Designing a minibinder against Cphy_3042

This site on the UPF0178 protein Cphy_3042, from Eubacteriales, poses a problem of mixed chemistry. Its largely helical surface sets exposed hydrophobic side chains among amides and charges, so a binder has to cover nonpolar patches without stranding the polar groups beside them.

The target sequence: MKIVVDADACPVKGIIERLAKEHQIEVIMFIDTSHELYSDYSKIITVSKAPDAVDFALLNQTSPNDIVVTQDYGVAAMALGKKAKALHPSGKIFTNDNINQMLFERHIAKEQRRHGKQNLHSKNNKKRTTGDDIHFESSLNELLKSISS

The starting minibinder, 93 residues long: QKFPYPGGIELSVINDNGEIMVTLNLVLYLLESDDDEIDEFEEKLDDWVNEAAEKGKKYITLDDVEKFVKKYKDLLTEEEYDRRLKRIEILRN

Every structure and outcome here comes from a prediction model, with nothing measured at the bench. Each variant is compared with the parent, the best design up to that point, and all substitutions are in the binder.

L11R weakens the modelled interaction. In the parent, this loop leucine rests against target A77, N96 and I99. Arginine still reaches A77 and I99 and adds hydrogen bonds to target N96 and N100, but its neighbours change partners: binder V13 loses its backbone pairing with target G81, binder S12 gains a bond to target K83, and the backbone of binder I9 switches from target N100 to N96. The new bonds probably do not repay the cost of putting a charge on a partly nonpolar patch.

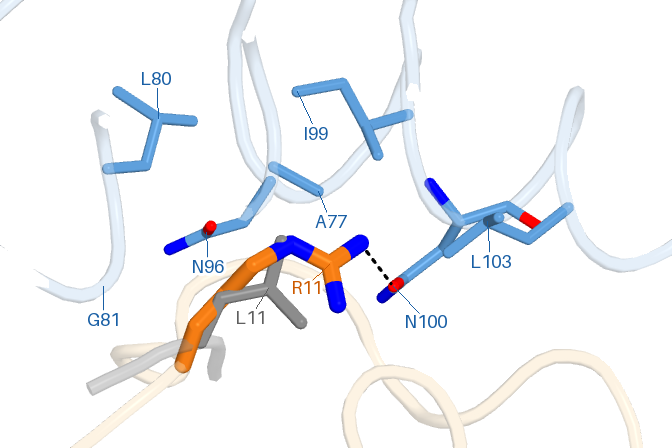
L11R near target A77, N96, I99 and N100, with the old side chain gray, the new one orange and target residues blue. Throughout, dashed lines are the polar contacts of just the one model drawn; the discussion ignores those that don't recur across predictions.

E32K brings a predicted gain. The loop glutamate forms a salt bridge with target R106, which lysine trades for a hydrogen bond to target H107. Farther off, binder E10 pairs with target K83, binder L11 meets target L80, and binder S12 replaces V13 as the partner of target G81, while the bond from binder I9 to target N100 disappears. Giving up a salt bridge is not an obvious benefit, so the gain may lie in this wider adjustment. E32K is carried forward.

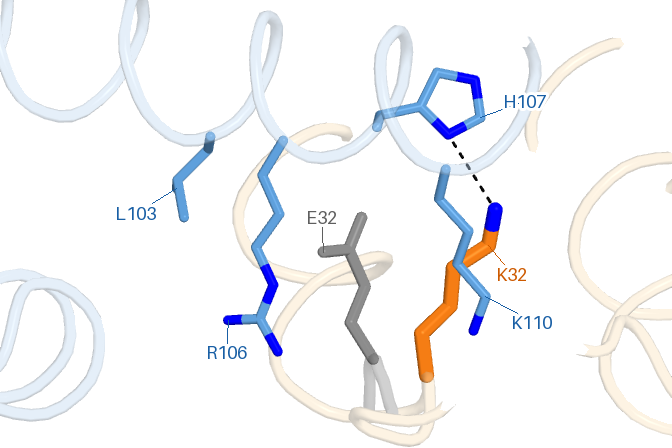
E32K beside target R106, H107 and K110.

P4I+N25E+D35E scores about level with the parent. Binder position 4 loses its contact with target F104, but glutamate at 25 lies against target L103 as asparagine does. Position 35 bonds to target K110 through its backbone, which either acid can do. Binder I9 regains its bond to target N100 and binder K32 pairs with target E111, perhaps offsetting the loss. The parent stays.

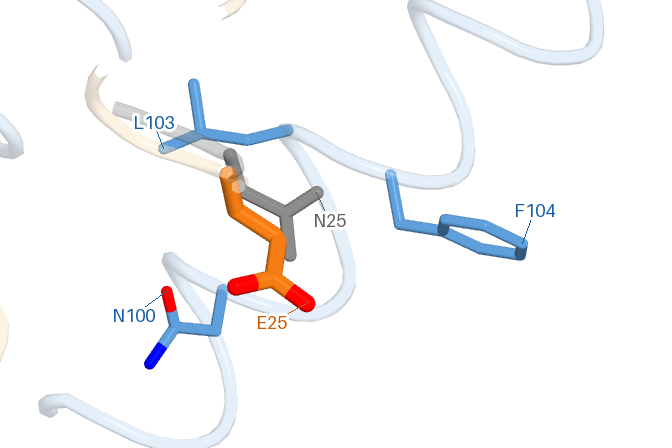
N25E near target N100, L103 and F104.

With P6N, the modelled interaction gets stronger. Neither residue at this loop position holds a steady contact with the target, yet binder Y5 now packs against target F104, and the backbones of binder G7 and I9 hydrogen-bond to target N100. Proline restricts the backbone, so removing it plausibly lets the loop settle closer. This variant becomes the parent.

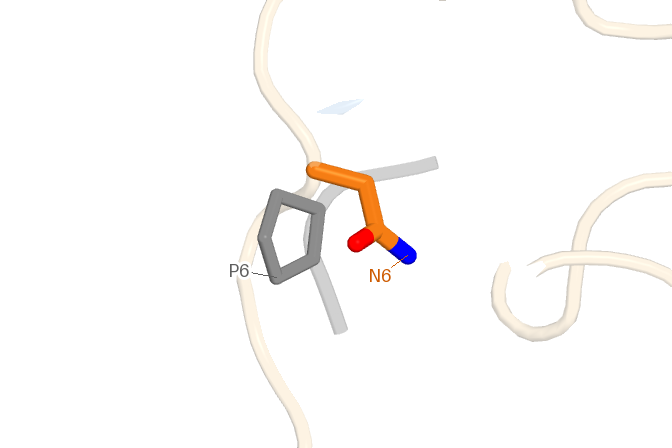
P6N, with no target residue near enough to be drawn.

E10S+R87V+I90V produces a large predicted loss. Serine at 10 gives up the salt bridge with target K83. In the binder's fourth helix, both valines still touch target F56, but the shorter side chain at 90 no longer reaches target M78. The binder's first loop also sheds contacts with target N96, N100 and F104. Lost charge pairing and thinner packing could both contribute, and this variant cannot separate them.

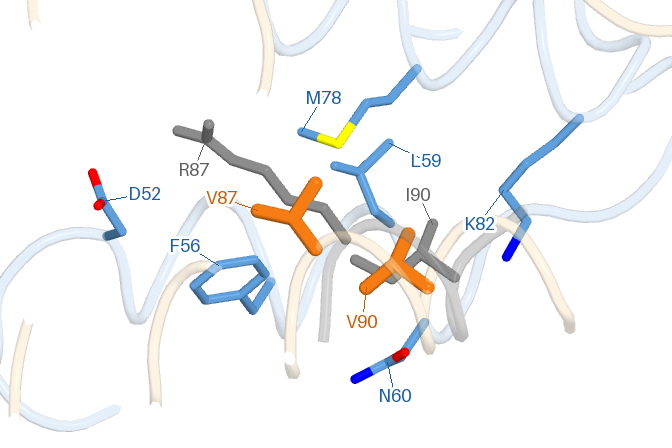
R87V and I90V facing target F56, L59, M78 and K82.

I9L+M21A+T23N is expected to be a stronger binder than the parent. Leucine at 9 keeps the backbone bond to target N100, and position 21 has no lasting target contact before or after. On the second strand, threonine at 23 only grazes N100, whereas asparagine hydrogen-bonds to it. Binder N25 also bonds to N100, and binder E10 to target N96, which loses its bond from binder L11. Amides can both donate and accept hydrogen bonds, making T23N an attractive explanation, though it is not tested alone. All three substitutions are carried forward.

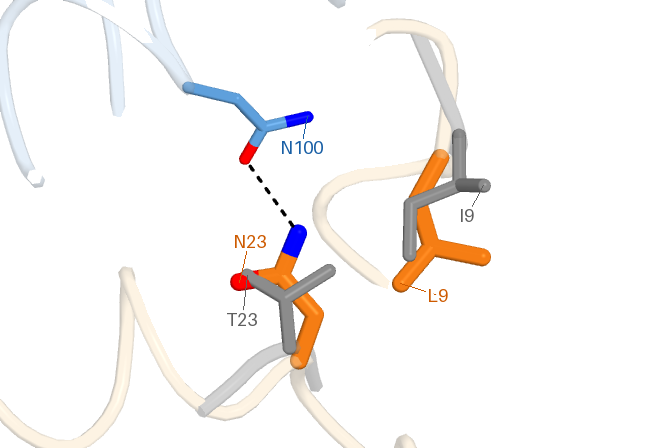
I9L and T23N around target N100.

N6Y+L9Q+S12T leaves the prediction essentially unchanged. Position 6 still only brushes target N100, and glutamine at 9 retains the backbone bond to it. Threonine at 12, with a hydroxyl like serine's, preserves the contacts with target G81 and K83. Binder Y5 slips off target F104 at no evident net cost. None of these substitutions is kept.

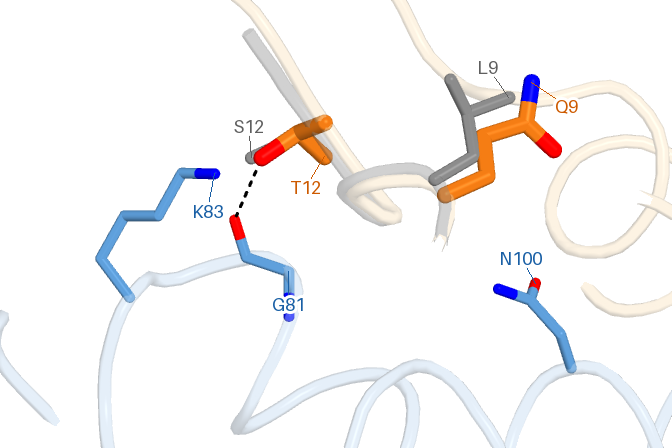
L9Q and S12T with target G81, K83 and N100.

I90H scores far below the parent. Isoleucine sits on the hydrophobic patch formed by target F56, L59 and M78, with its backbone bonded to target K82. Histidine keeps F56 and L59 and meets target N60, but loses both M78 and K82. A flat, polar ring seems a poor replacement for a branched hydrocarbon here. The variant containing I90V also loses the contact from this position to M78, which suggests that spanning the whole patch matters.

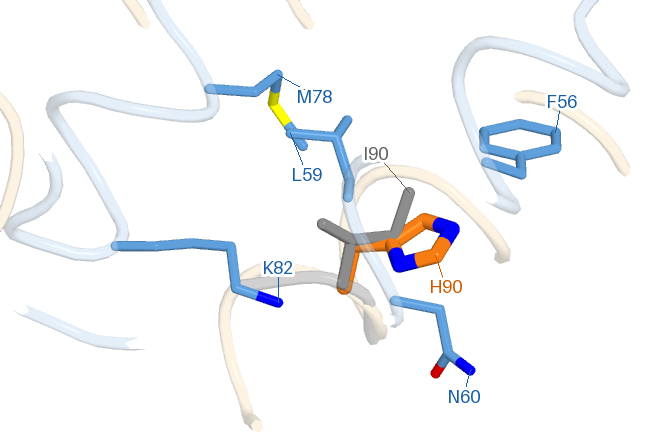
I90H among target F56, L59, N60, M78 and K82.

K86I makes no appreciable difference to predicted binding. Lysine and isoleucine both lean on target F56, and binder F3 picks up a contact with target H107. The hydrocarbon stem of lysine probably supplies all the packing this position needs, and the parent is retained.

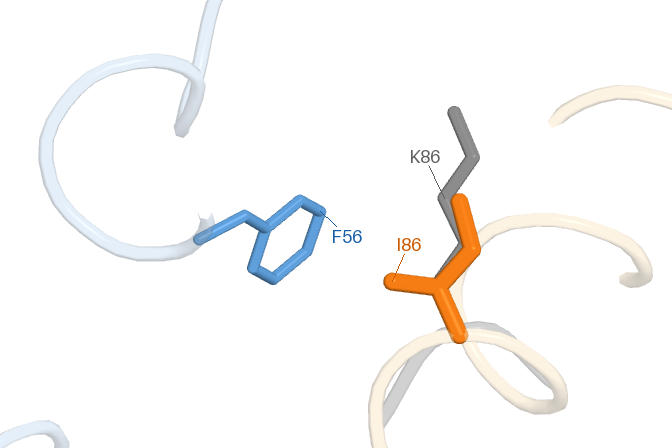
K86I next to target F56.

G7E is about as likely to bind as the parent, by the model. Glycine makes backbone hydrogen bonds with target D97 and N100. Glutamate loses both and lies against D97, bringing like charges together, while binder Y5 loses its own bond to the D97 backbone. These changes look unfavorable and do not explain the level result. Glycine stays.

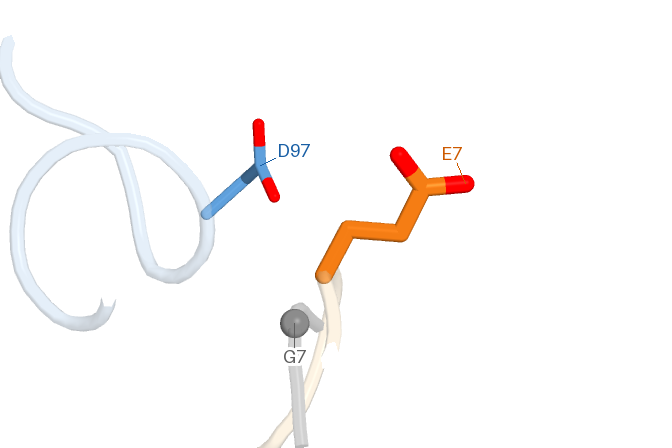
G7E beside target D97.

Y29H+D34W+L91D makes the modelled interaction much weaker. Histidine at 29 keeps tyrosine's contacts with target G74, M78 and L103 and adds a bond to the G74 backbone. Tryptophan at 34 replaces a salt bridge to target R106 with simple packing. Leucine at 91 covers target M78 and G81, while aspartate only skims M78 and K82. Binder S33 and D35 each lose a bond to target K110 as well. An acid beside the methionine and the broken salt bridge are both plausible causes, but neither is isolated.

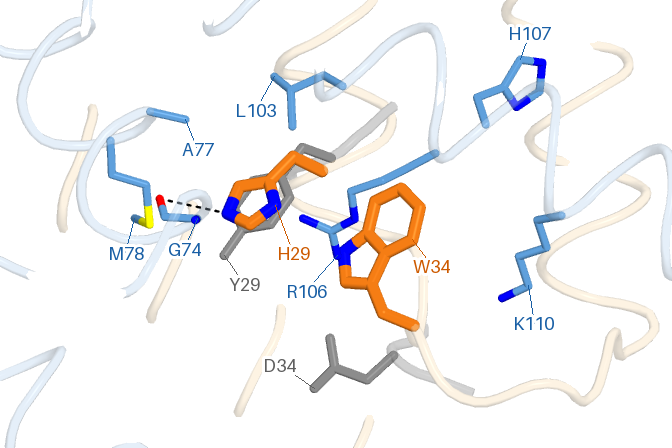
Y29H and D34W near target G74, M78, L103, R106 and K110.

L26W is expected to be a far weaker binder. This leucine in the first helix makes only glancing contact with target A77 and L103. Tryptophan presses against target A77, M78 and G81, and binder Y29 gains a bond to target G74. However, binder G7 and L9 lose their bonds to target N100, and binder Y5 its bond to target D97. The bulky ring may act as a wedge, adding local contact while displacing the loop.

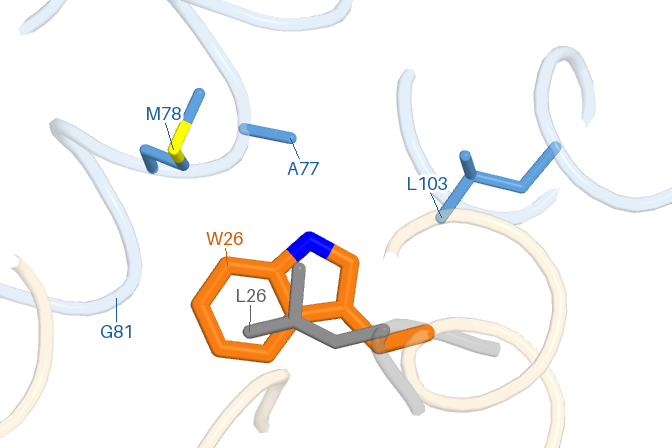
L26W facing target A77, M78, G81 and L103.

E42D gives neither a clear predicted gain nor a loss. The shorter acid in the second helix maintains the salt bridge to target K110, so either length appears to serve. Binder K32 gains contacts with target K110 and E111 without visible benefit, and the parent stands.

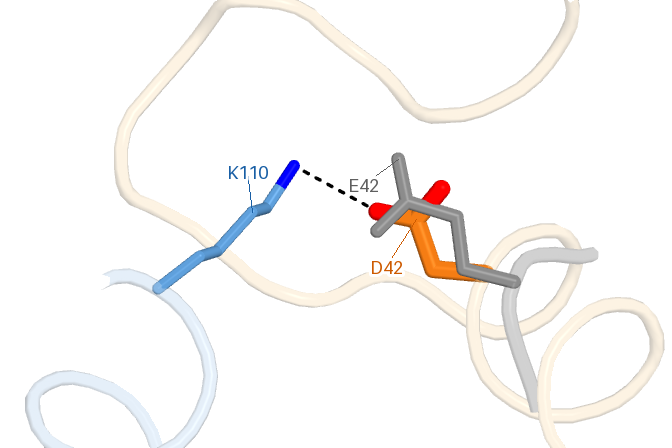
E42D with target K110.

S12A scores about the same as the parent. Removing the hydroxyl removes a hydrogen bond to the backbone of target G81, but alanine still nestles against G81 and keeps its own backbone bond to target K83. The side-chain bond thus seems dispensable, although serine remains in the parent.

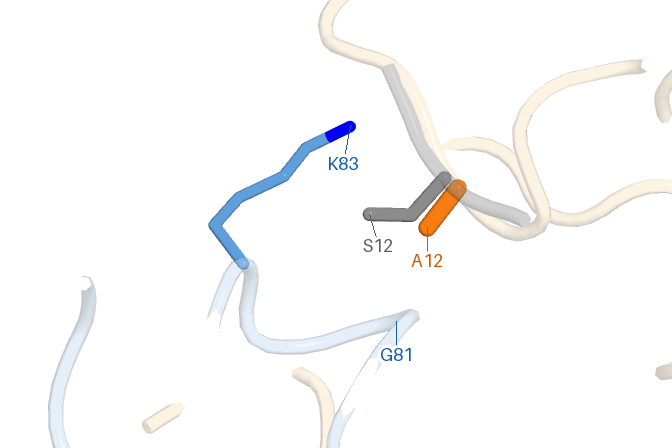
S12A beside target G81 and K83.

K2N+N23T+L26T leads to a large predicted loss. Positions 2 and 26 give up marginal contacts, the former with target E111 and the latter with target A77 and L103. Returning 23 to threonine removes its hydrogen bond to target N100. Bonds from binder G7, S12 and S33 to target N100, G81 and K110, respectively, also vanish. The result fits a useful role for binder N23, but a β-branched threonine at 26 could also unsettle the helix.

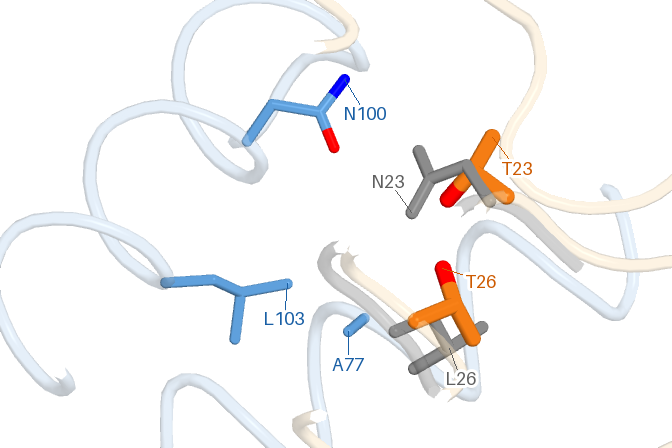
N23T and L26T near target A77, N100 and L103.

The best design overall carries P6N+I9L+M21A+T23N+E32K. It scores far above the starting design, and its interface is predicted with confidence.

Its sequence: QKFPYNGGLELSVINDNGEIAVNLNLVLYLLKSDDDEIDEFEEKLDDWVNEAAEKGKKYITLDDVEKFVKKYKDLLTEEEYDRRLKRIEILRN

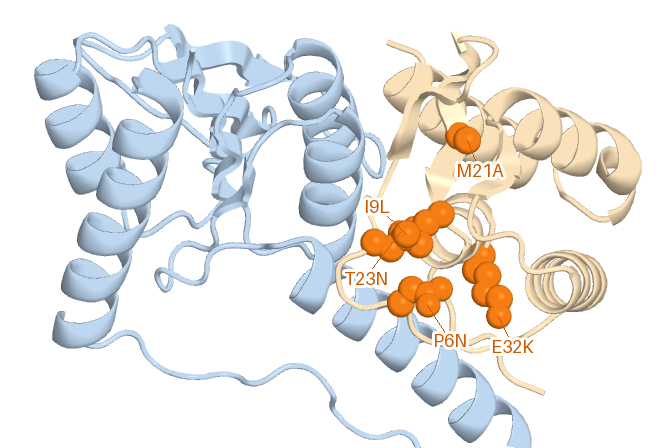
The final complex, with the target pale blue, the binder pale orange and side chains that differ from the start as orange spheres.

Against this target, the predictions favor hydrophobic cover for target F56, L59 and M78. Isoleucine at binder position 90 has the most direct support, with binder Y29, L30, R87 and L91 also gathered around the methionine. Leucine is preferred to arginine at binder position 11, beside target I99, and to tryptophan at 26. Around target N100, the predictions favor hydrogen-bond partners: the backbone of a loop without proline at binder position 6 and, less certainly, an amide at 23.

At the charged margins, lysine is favored over glutamate at binder position 32. The best design pairs acids at 10, 34 and 42 with target K83, R106 and K110, although the individual worth of these bridges is untested. Binder positions 7, 9, 12 and 86 tolerate the alternatives tried. What the predictions suggest avoiding is a polar or shortened side chain over the hydrophobic patch, a positive charge at 11, and extra bulk at 26 that adds contact at the expense of the loop's hydrogen bonds.